Mutations in a minibinder designed against a Leptospirillum DUF465 domain-containing protein

Target sequence: MDEIAKKRHEIEAMKSRHDALDTRLAELSRRGILTEEENREMTRIKWEKRDLKEKIVQGESRLEHSSGSA

Starting sequence of the 92-residue binder: SAVERFVDAMRKALPGVDRALLERIAARVREAARRQGSLRDQFEAILATIASDPEAGDPVNDAFPDIVDGKAFTPEEQILLYQAERRAYGGR

Backbone model:
């Protein structure tokens, strides 16, 4: 697997992780009463999703510069 | 301008939020951003202003991906906005 294909694979893994965190967040949000641990998990998921999104955008921008840009 | 693109994106992402609130925070972010030179500093000022606002802080935080992920911003601008959000909200 070349470096560009490897980077794309990594980006897709981050997108899949982001989608899984969306699902988990929705599950927690539908519960009525949350424990302190569940509340902390919701906050952690929110910021992990933001971190993944930043990395996805960075990675896609770098690929566009490397492979699709003049 | 990047400030006006942010205000427009914010309005579109928050259709259920009181219009008077949106216009008040829009005025505040325009003023805060005018004092800054670089794009990074403008976005940091915008997010600091919003995060400190007792009414706008949480709604904008909840909708932030909808504001930023659209076509209004280049990838570099999106990165700067996510960084500014993290700095202003501190992970709360």
């Amino acid at each position: 697997m070349d470096e560009i294909a490897k980077k794309r694979h990594e980006i897709e893994a981050m997108k899949s992780r982001h989608d899984a965190l969306d699902t988990r967040l929705a599950e927690l949000s539908r519960r009525g009463i949350l424990t302190e641990e569940e509340n902390r998990e919701m906050t952690r998921i929110k910021w992990e999703k933001r971190d993944l999104k930043e990395k996805i955008v960075q990675g896609e921008s770098r690929l566009e510069h490397s492979s699709g840009s003049a | 301008s990047a400030v006006e693109r942010f205000v427009d994106a914010m309005r579109k992402a928050l259709p259920g939020v009181d219009r008077a609130l949106l216009e008040r925070i829009a005025a505040r972010v325009r003023e805060a951003a005018r004092r800054q030179g670089s794009l990074r500093d403008q976005f940091e000022a915008i997010l600091a202003t919003i995060a400190s606002d007792p009414e706008a802080g949480d709604p904008v935080n909840d909708a932030f991906p909808d504001i930023v992920d659209g076509k209004a911003f280049t990838p570099e601008e999106q990165i700067l906005l996510y960084q500014a959000e993290r700095r202003a909200y501190g992970g709360r």

The site lay on a helical, highly charged surface of the target, running from K46 and W47 past R50, D51, K53 and E54 to V57 and Q58. The binder met it with its fourth and fifth helices and its C-terminal tail. Nothing was tested experimentally, and all structures and binding effects are computed predictions. Each trial was compared with the best design up to that point, called the parent sequence.

In trial 1, A13R/N61E/P65D/Q83E sharply lowered predicted affinity. Binder N61 had hydrogen-bonded to target K46 and R50, P65 had rested against R50, and Q83 had hydrogen-bonded to target E54, while A13 made no steady contact. The variant could not be placed reliably on the target. An acid at position 83 may have repelled E54, although that effect was not isolated.

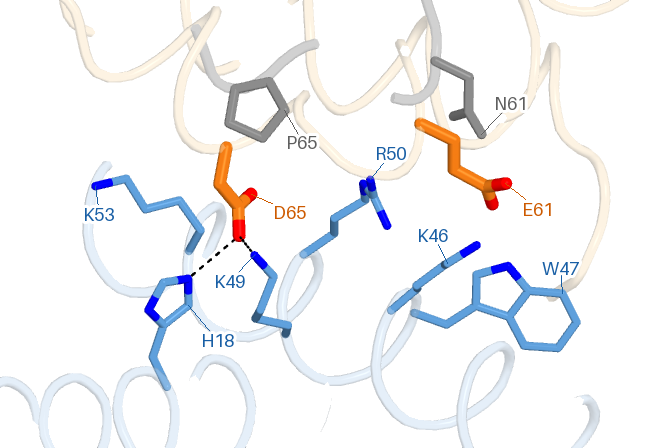
N61E and P65D with target K46, R50 and K53, showing old side chains in gray, new ones in orange and target residues in blue. Throughout, dashed lines are the polar contacts of just the one model drawn; only those that persist from model to model count as bonds in the text.

In trial 2, variant N61Y/I79T/Q83H/R86K behaved as a much weaker binder in the model, with no dependable bound position. Binder I79 had lain against target E54, V57 and Q58, and R86 had formed salt bridges with target D51 and E54. Threonine offers less nonpolar surface than isoleucine, and the hydrogen-bonding amides at 61 and 83 were replaced too.

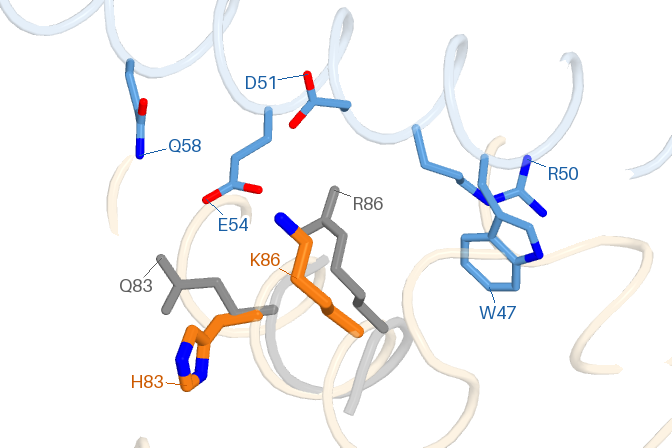
R86K and Q83H, overlaid on the parent pose, with target D51, E54 and Q58.

In trial 3, R86F/G91A greatly reduced predicted binding and left the complex uncertain. Phenylalanine cannot pair with the target's acidic D51 and E54 as arginine had. Binder G91 had formed a backbone hydrogen bond with target W47, and alanine might restrict the tail conformation that allowed it.

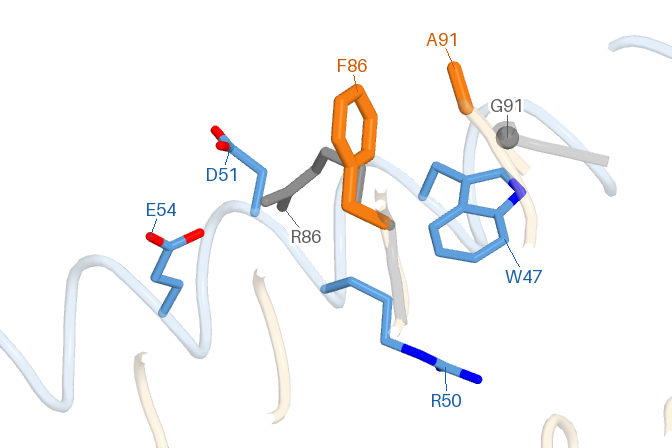
R86F and G91A, overlaid on the parent pose, with target W47, D51 and E54.

In trial 4, the F64R/Y82R/E85D/R86E change strongly decreased computed affinity, and no clear binding mode emerged. Binder F64 had only grazed target R50, Y82 had lain against R50 and K53, and E85 had contacted W47 and paired with R50. The new sequence put arginines near the target's basic residues and glutamate near its acids, making repulsion a plausible cause.

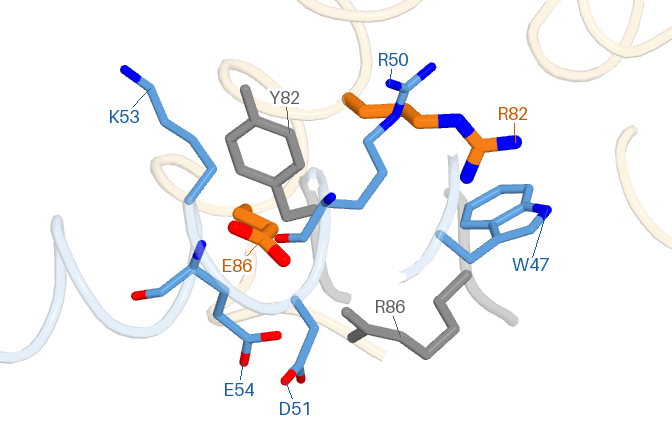
Y82R and R86E, overlaid on the parent pose, with target R50, D51, K53 and E54.

In trial 5, the I79F/R86K variant was severely impaired in predicted binding, and its placement was unresolved. Lysine kept the charge at binder position 86 but lacks the broad guanidinium group with which arginine had spanned target D51 and E54. The bulkier phenylalanine may also have fitted poorly against target V57 and Q58.

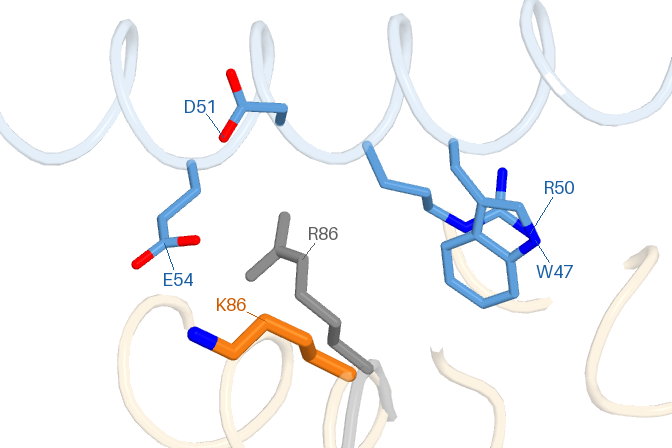
R86K, overlaid on the parent pose, with target D51 and E54.

In trial 6, the binder was modified through N61Q/P65D/E85Y/R92Q, and its predicted affinity fell, though less steeply than in the preceding trials. The mutations lengthened the amide facing target K46, replaced the proline against R50 and put a ring beside W47. Binder R92 had bonded to K46 and W47 through backbone hydrogen bonds, which glutamine might preserve. No trustworthy pose showed which contacts survived.

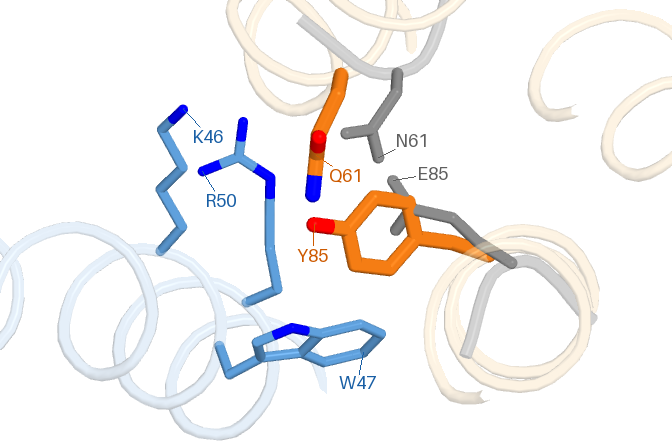
E85Y and N61Q with target K46, W47 and R50.

In trial 7, variant N61M/F64L/Q83R/R86E was predicted to be a badly compromised binder and had no settled orientation. Methionine removed the polar side chain at 61, and leucine altered a marginal contact with target R50. Arginine at 83 could in principle pair with target E54, but any benefit failed to offset the other mutations, which included a charge reversal facing D51 and E54.

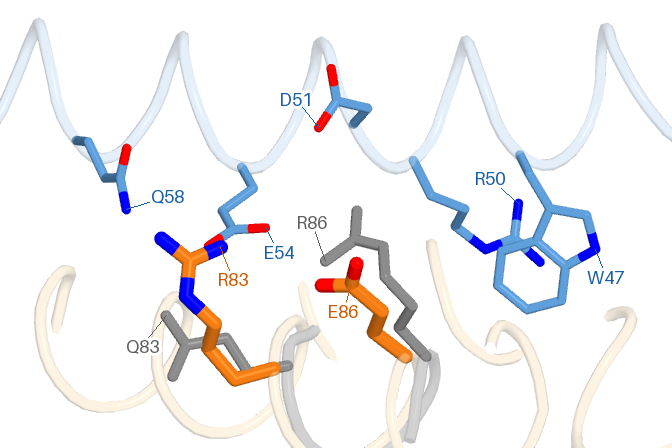
R86E and Q83R, overlaid on the parent pose, with target D51, E54 and Q58.

In trial 8, F64R/R86A cut predicted binding heavily, leaving the geometry in doubt. Alanine removed the side chain that had reached target D51 and E54, while arginine at 64 brought positive charge near target R50. Either could account for the loss.

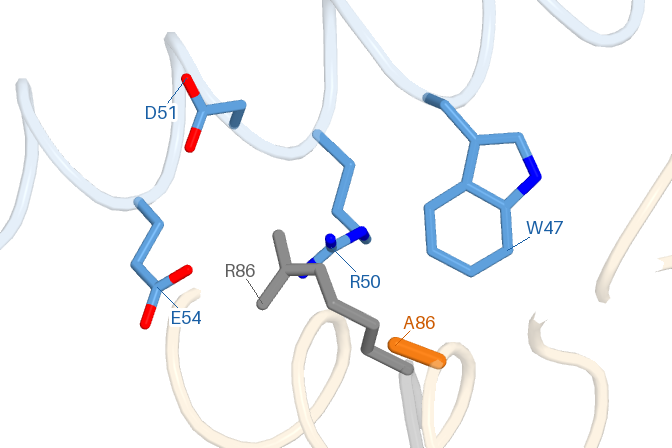
R86A with target W47, R50, D51 and E54.

In trial 9, the N61D/P65W/P75L/Y82R change greatly decreased modelled affinity, and the binder could not be positioned with confidence. Its P75 had only brushed target V57 and S61, whereas N61, P65 and Y82 had all engaged target R50. Tryptophan may have crowded that region, and arginine at 82 replaced an aromatic contact with a potentially repulsive charge.

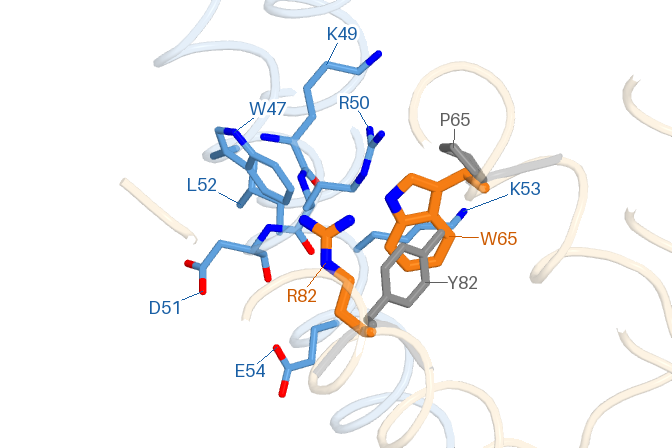
Y82R and P65W, overlaid on the parent pose, with target K49, R50 and K53.

In trial 10, predicted binding of the V29I/P59L variant was heavily impaired, with no reliable complex. Neither binder residue, in the second and fourth helices respectively, had steadily touched the target, so the contacts did not explain the result. A disturbance of the fold near N61 was one possibility.

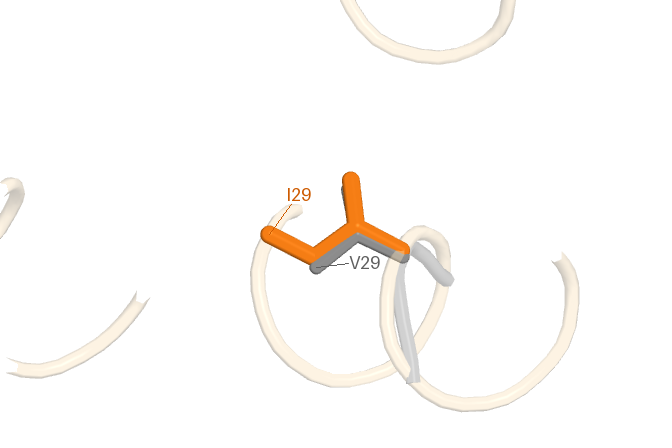
V29I, overlaid on the parent pose, with no target residue close enough to draw.

In trial 11, N61Q/P75K/Y82K/R86N made predicted affinity fall steeply and gave an ambiguous binding mode. Lysine at 82 exchanged the ring lying against target R50 and K53 for a like charge. Asparagine at 86 was neutral and probably too short to reach both target acids. The contacts of binder N61 and the peripheral P75 may also have suffered.

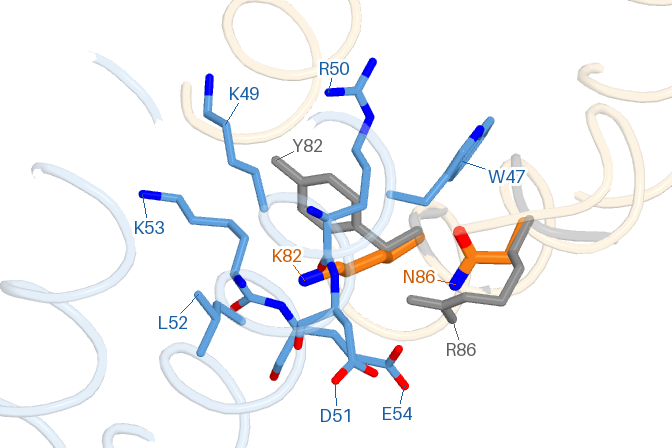
R86N and Y82K, overlaid on the parent pose, with target R50, D51, K53 and E54.

In trial 12, variant Q78F/G91E behaved as a far poorer binder in the prediction. Binder Q78 had made only glancing contact with target V57, and no credible pose showed phenylalanine extending it. Glutamate at 91, like alanine earlier, may have constrained the backbone that bonded to target W47.

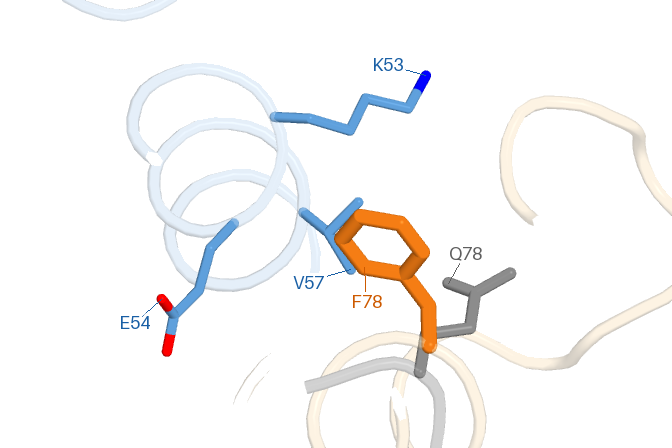
Q78F with target K53, E54 and V57.

In trial 13, P65I/E85Q reduced computed binding by a wide margin, and the pose became uncertain. Both binder residues had touched target R50. Glutamine gave up the salt bridge while remaining polar beside target W47, and isoleucine removed proline's backbone constraint. The pairing did not establish that the salt bridge itself was needed.

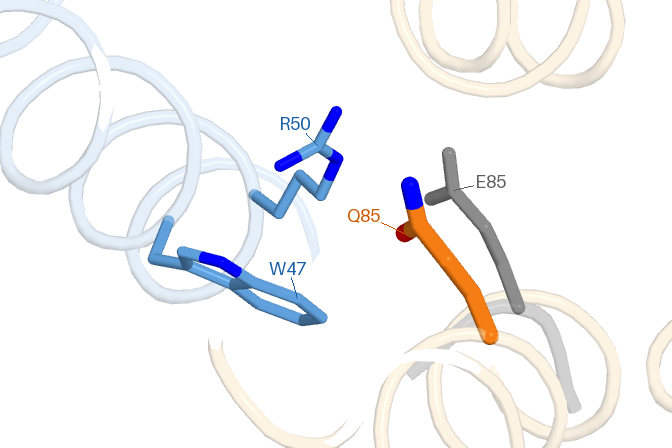
E85Q with target W47 and R50.

In trial 14, the E85P/R86K/G91L/R92H change drastically decreased predicted affinity, with no well-defined complex. Proline probably distorted the binder's fifth helix where it met target W47 and R50. The variant also lost the arginine facing D51 and E54 and altered both tail residues bonded to W47.

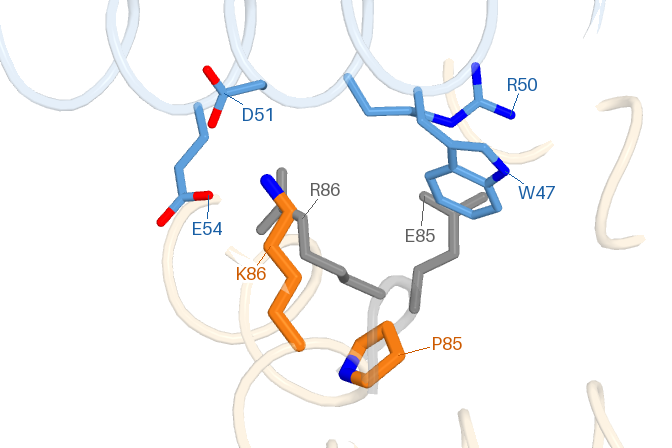
R86K and E85P, overlaid on the parent pose, with target W47, R50, D51 and E54.

In trial 15, the F43L/A56V variant was improved in predicted binding and became the parent sequence. These binder positions, in the third and fourth helices, made no steady target contact before or after mutation. The contacts therefore offered no explanation, though altered packing within the binder may have helped.

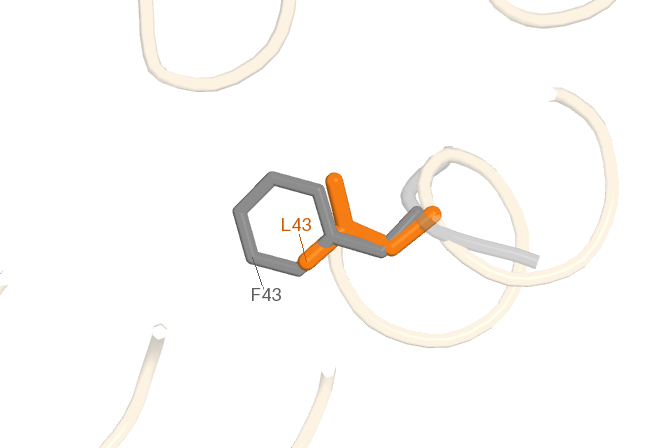
F43L, with no target residue close enough to draw.

In trial 16, the new parent was modified through A33V/G37P/E85V/G90R, and predicted affinity rose greatly. Binder V85 kept the contact with target W47 but gave up the salt bridge to R50. Binder N61 gained a further hydrogen bond to R50 and lost the one to K46, while P65 no longer rested against R50. Positions 33, 37 and 90 remained without steady target contacts. A small nonpolar side chain plausibly suited the tryptophan ring, but no mutation could be credited alone. All four were carried forward.

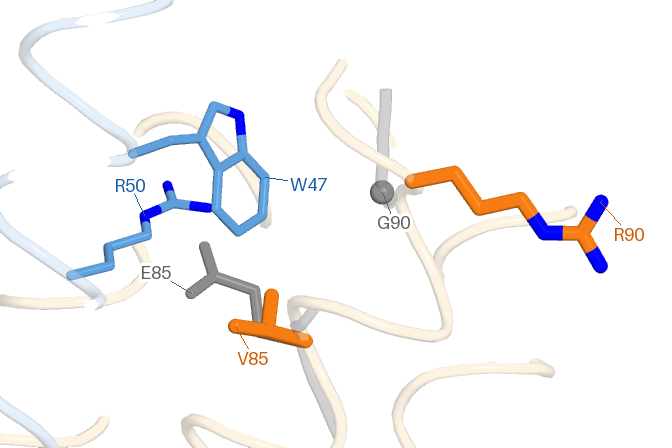
E85V and G90R with target W47 and R50.

In trial 17, variant N61E/V85K was predicted to be a much weaker binder than this parent and could not be placed reliably. Glutamate might have been expected to attract target R50, but it replaced an asparagine already hydrogen-bonded there. Lysine replaced the nonpolar contact with target W47 and brought a like charge near R50.

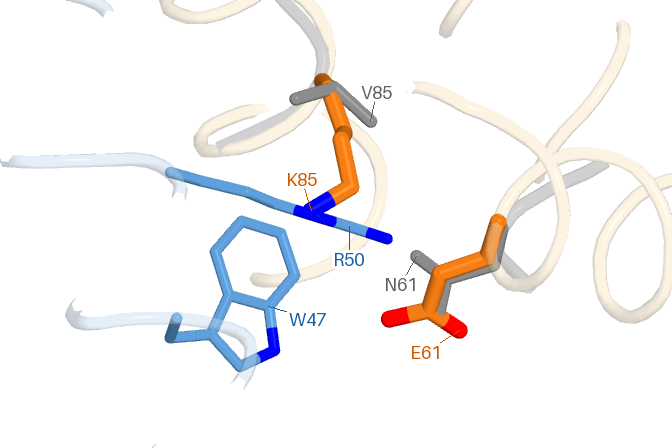
N61E and V85K, overlaid on the parent pose, with target W47 and R50.

The best design was that of trial 16, carrying A33V/G37P/F43L/A56V/E85V/G90R. It had a confidently modelled interface and was predicted to bind far better than the starting design.

Final sequence: SAVERFVDAMRKALPGVDRALLERIAARVREAVRRQPSLRDQLEAILATIASDPEVGDPVNDAFPDIVDGKAFTPEEQILLYQAVRRAYRGR

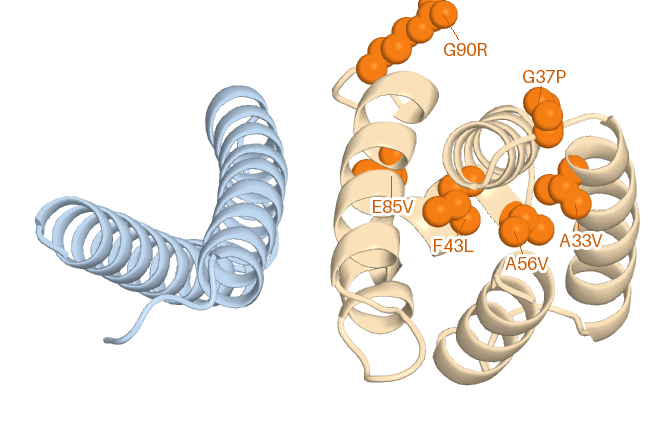
The final complex, with the target in pale blue, the binder in pale orange and side chains differing from the start as orange spheres.

The predictions favored a binder that surrounded target W47 with V85, Y89 and the side chain of R86, with G91 supplying a backbone hydrogen bond. They favored arginine at 86 to pair with target D51 and E54, glutamine at 83 to hydrogen-bond to E54, and asparagine at 61 to hydrogen-bond to R50. An aromatic Y82 against target R50, K53 and E54 and an aliphatic I79 against V57 and Q58 completed the interface. A salt bridge from position 85 was dispensable in the best design, and most retained mutations lay outside the contact surface.

Every variant that replaced binder N61, Y82, R86 or G91 fared worse, although each carried other mutations as well. With that caveat, the predictions argued against positive charge at 64, 82 or 85, proline in the middle of the fifth helix, a side chain at 91, and any replacement of R86, even by lysine.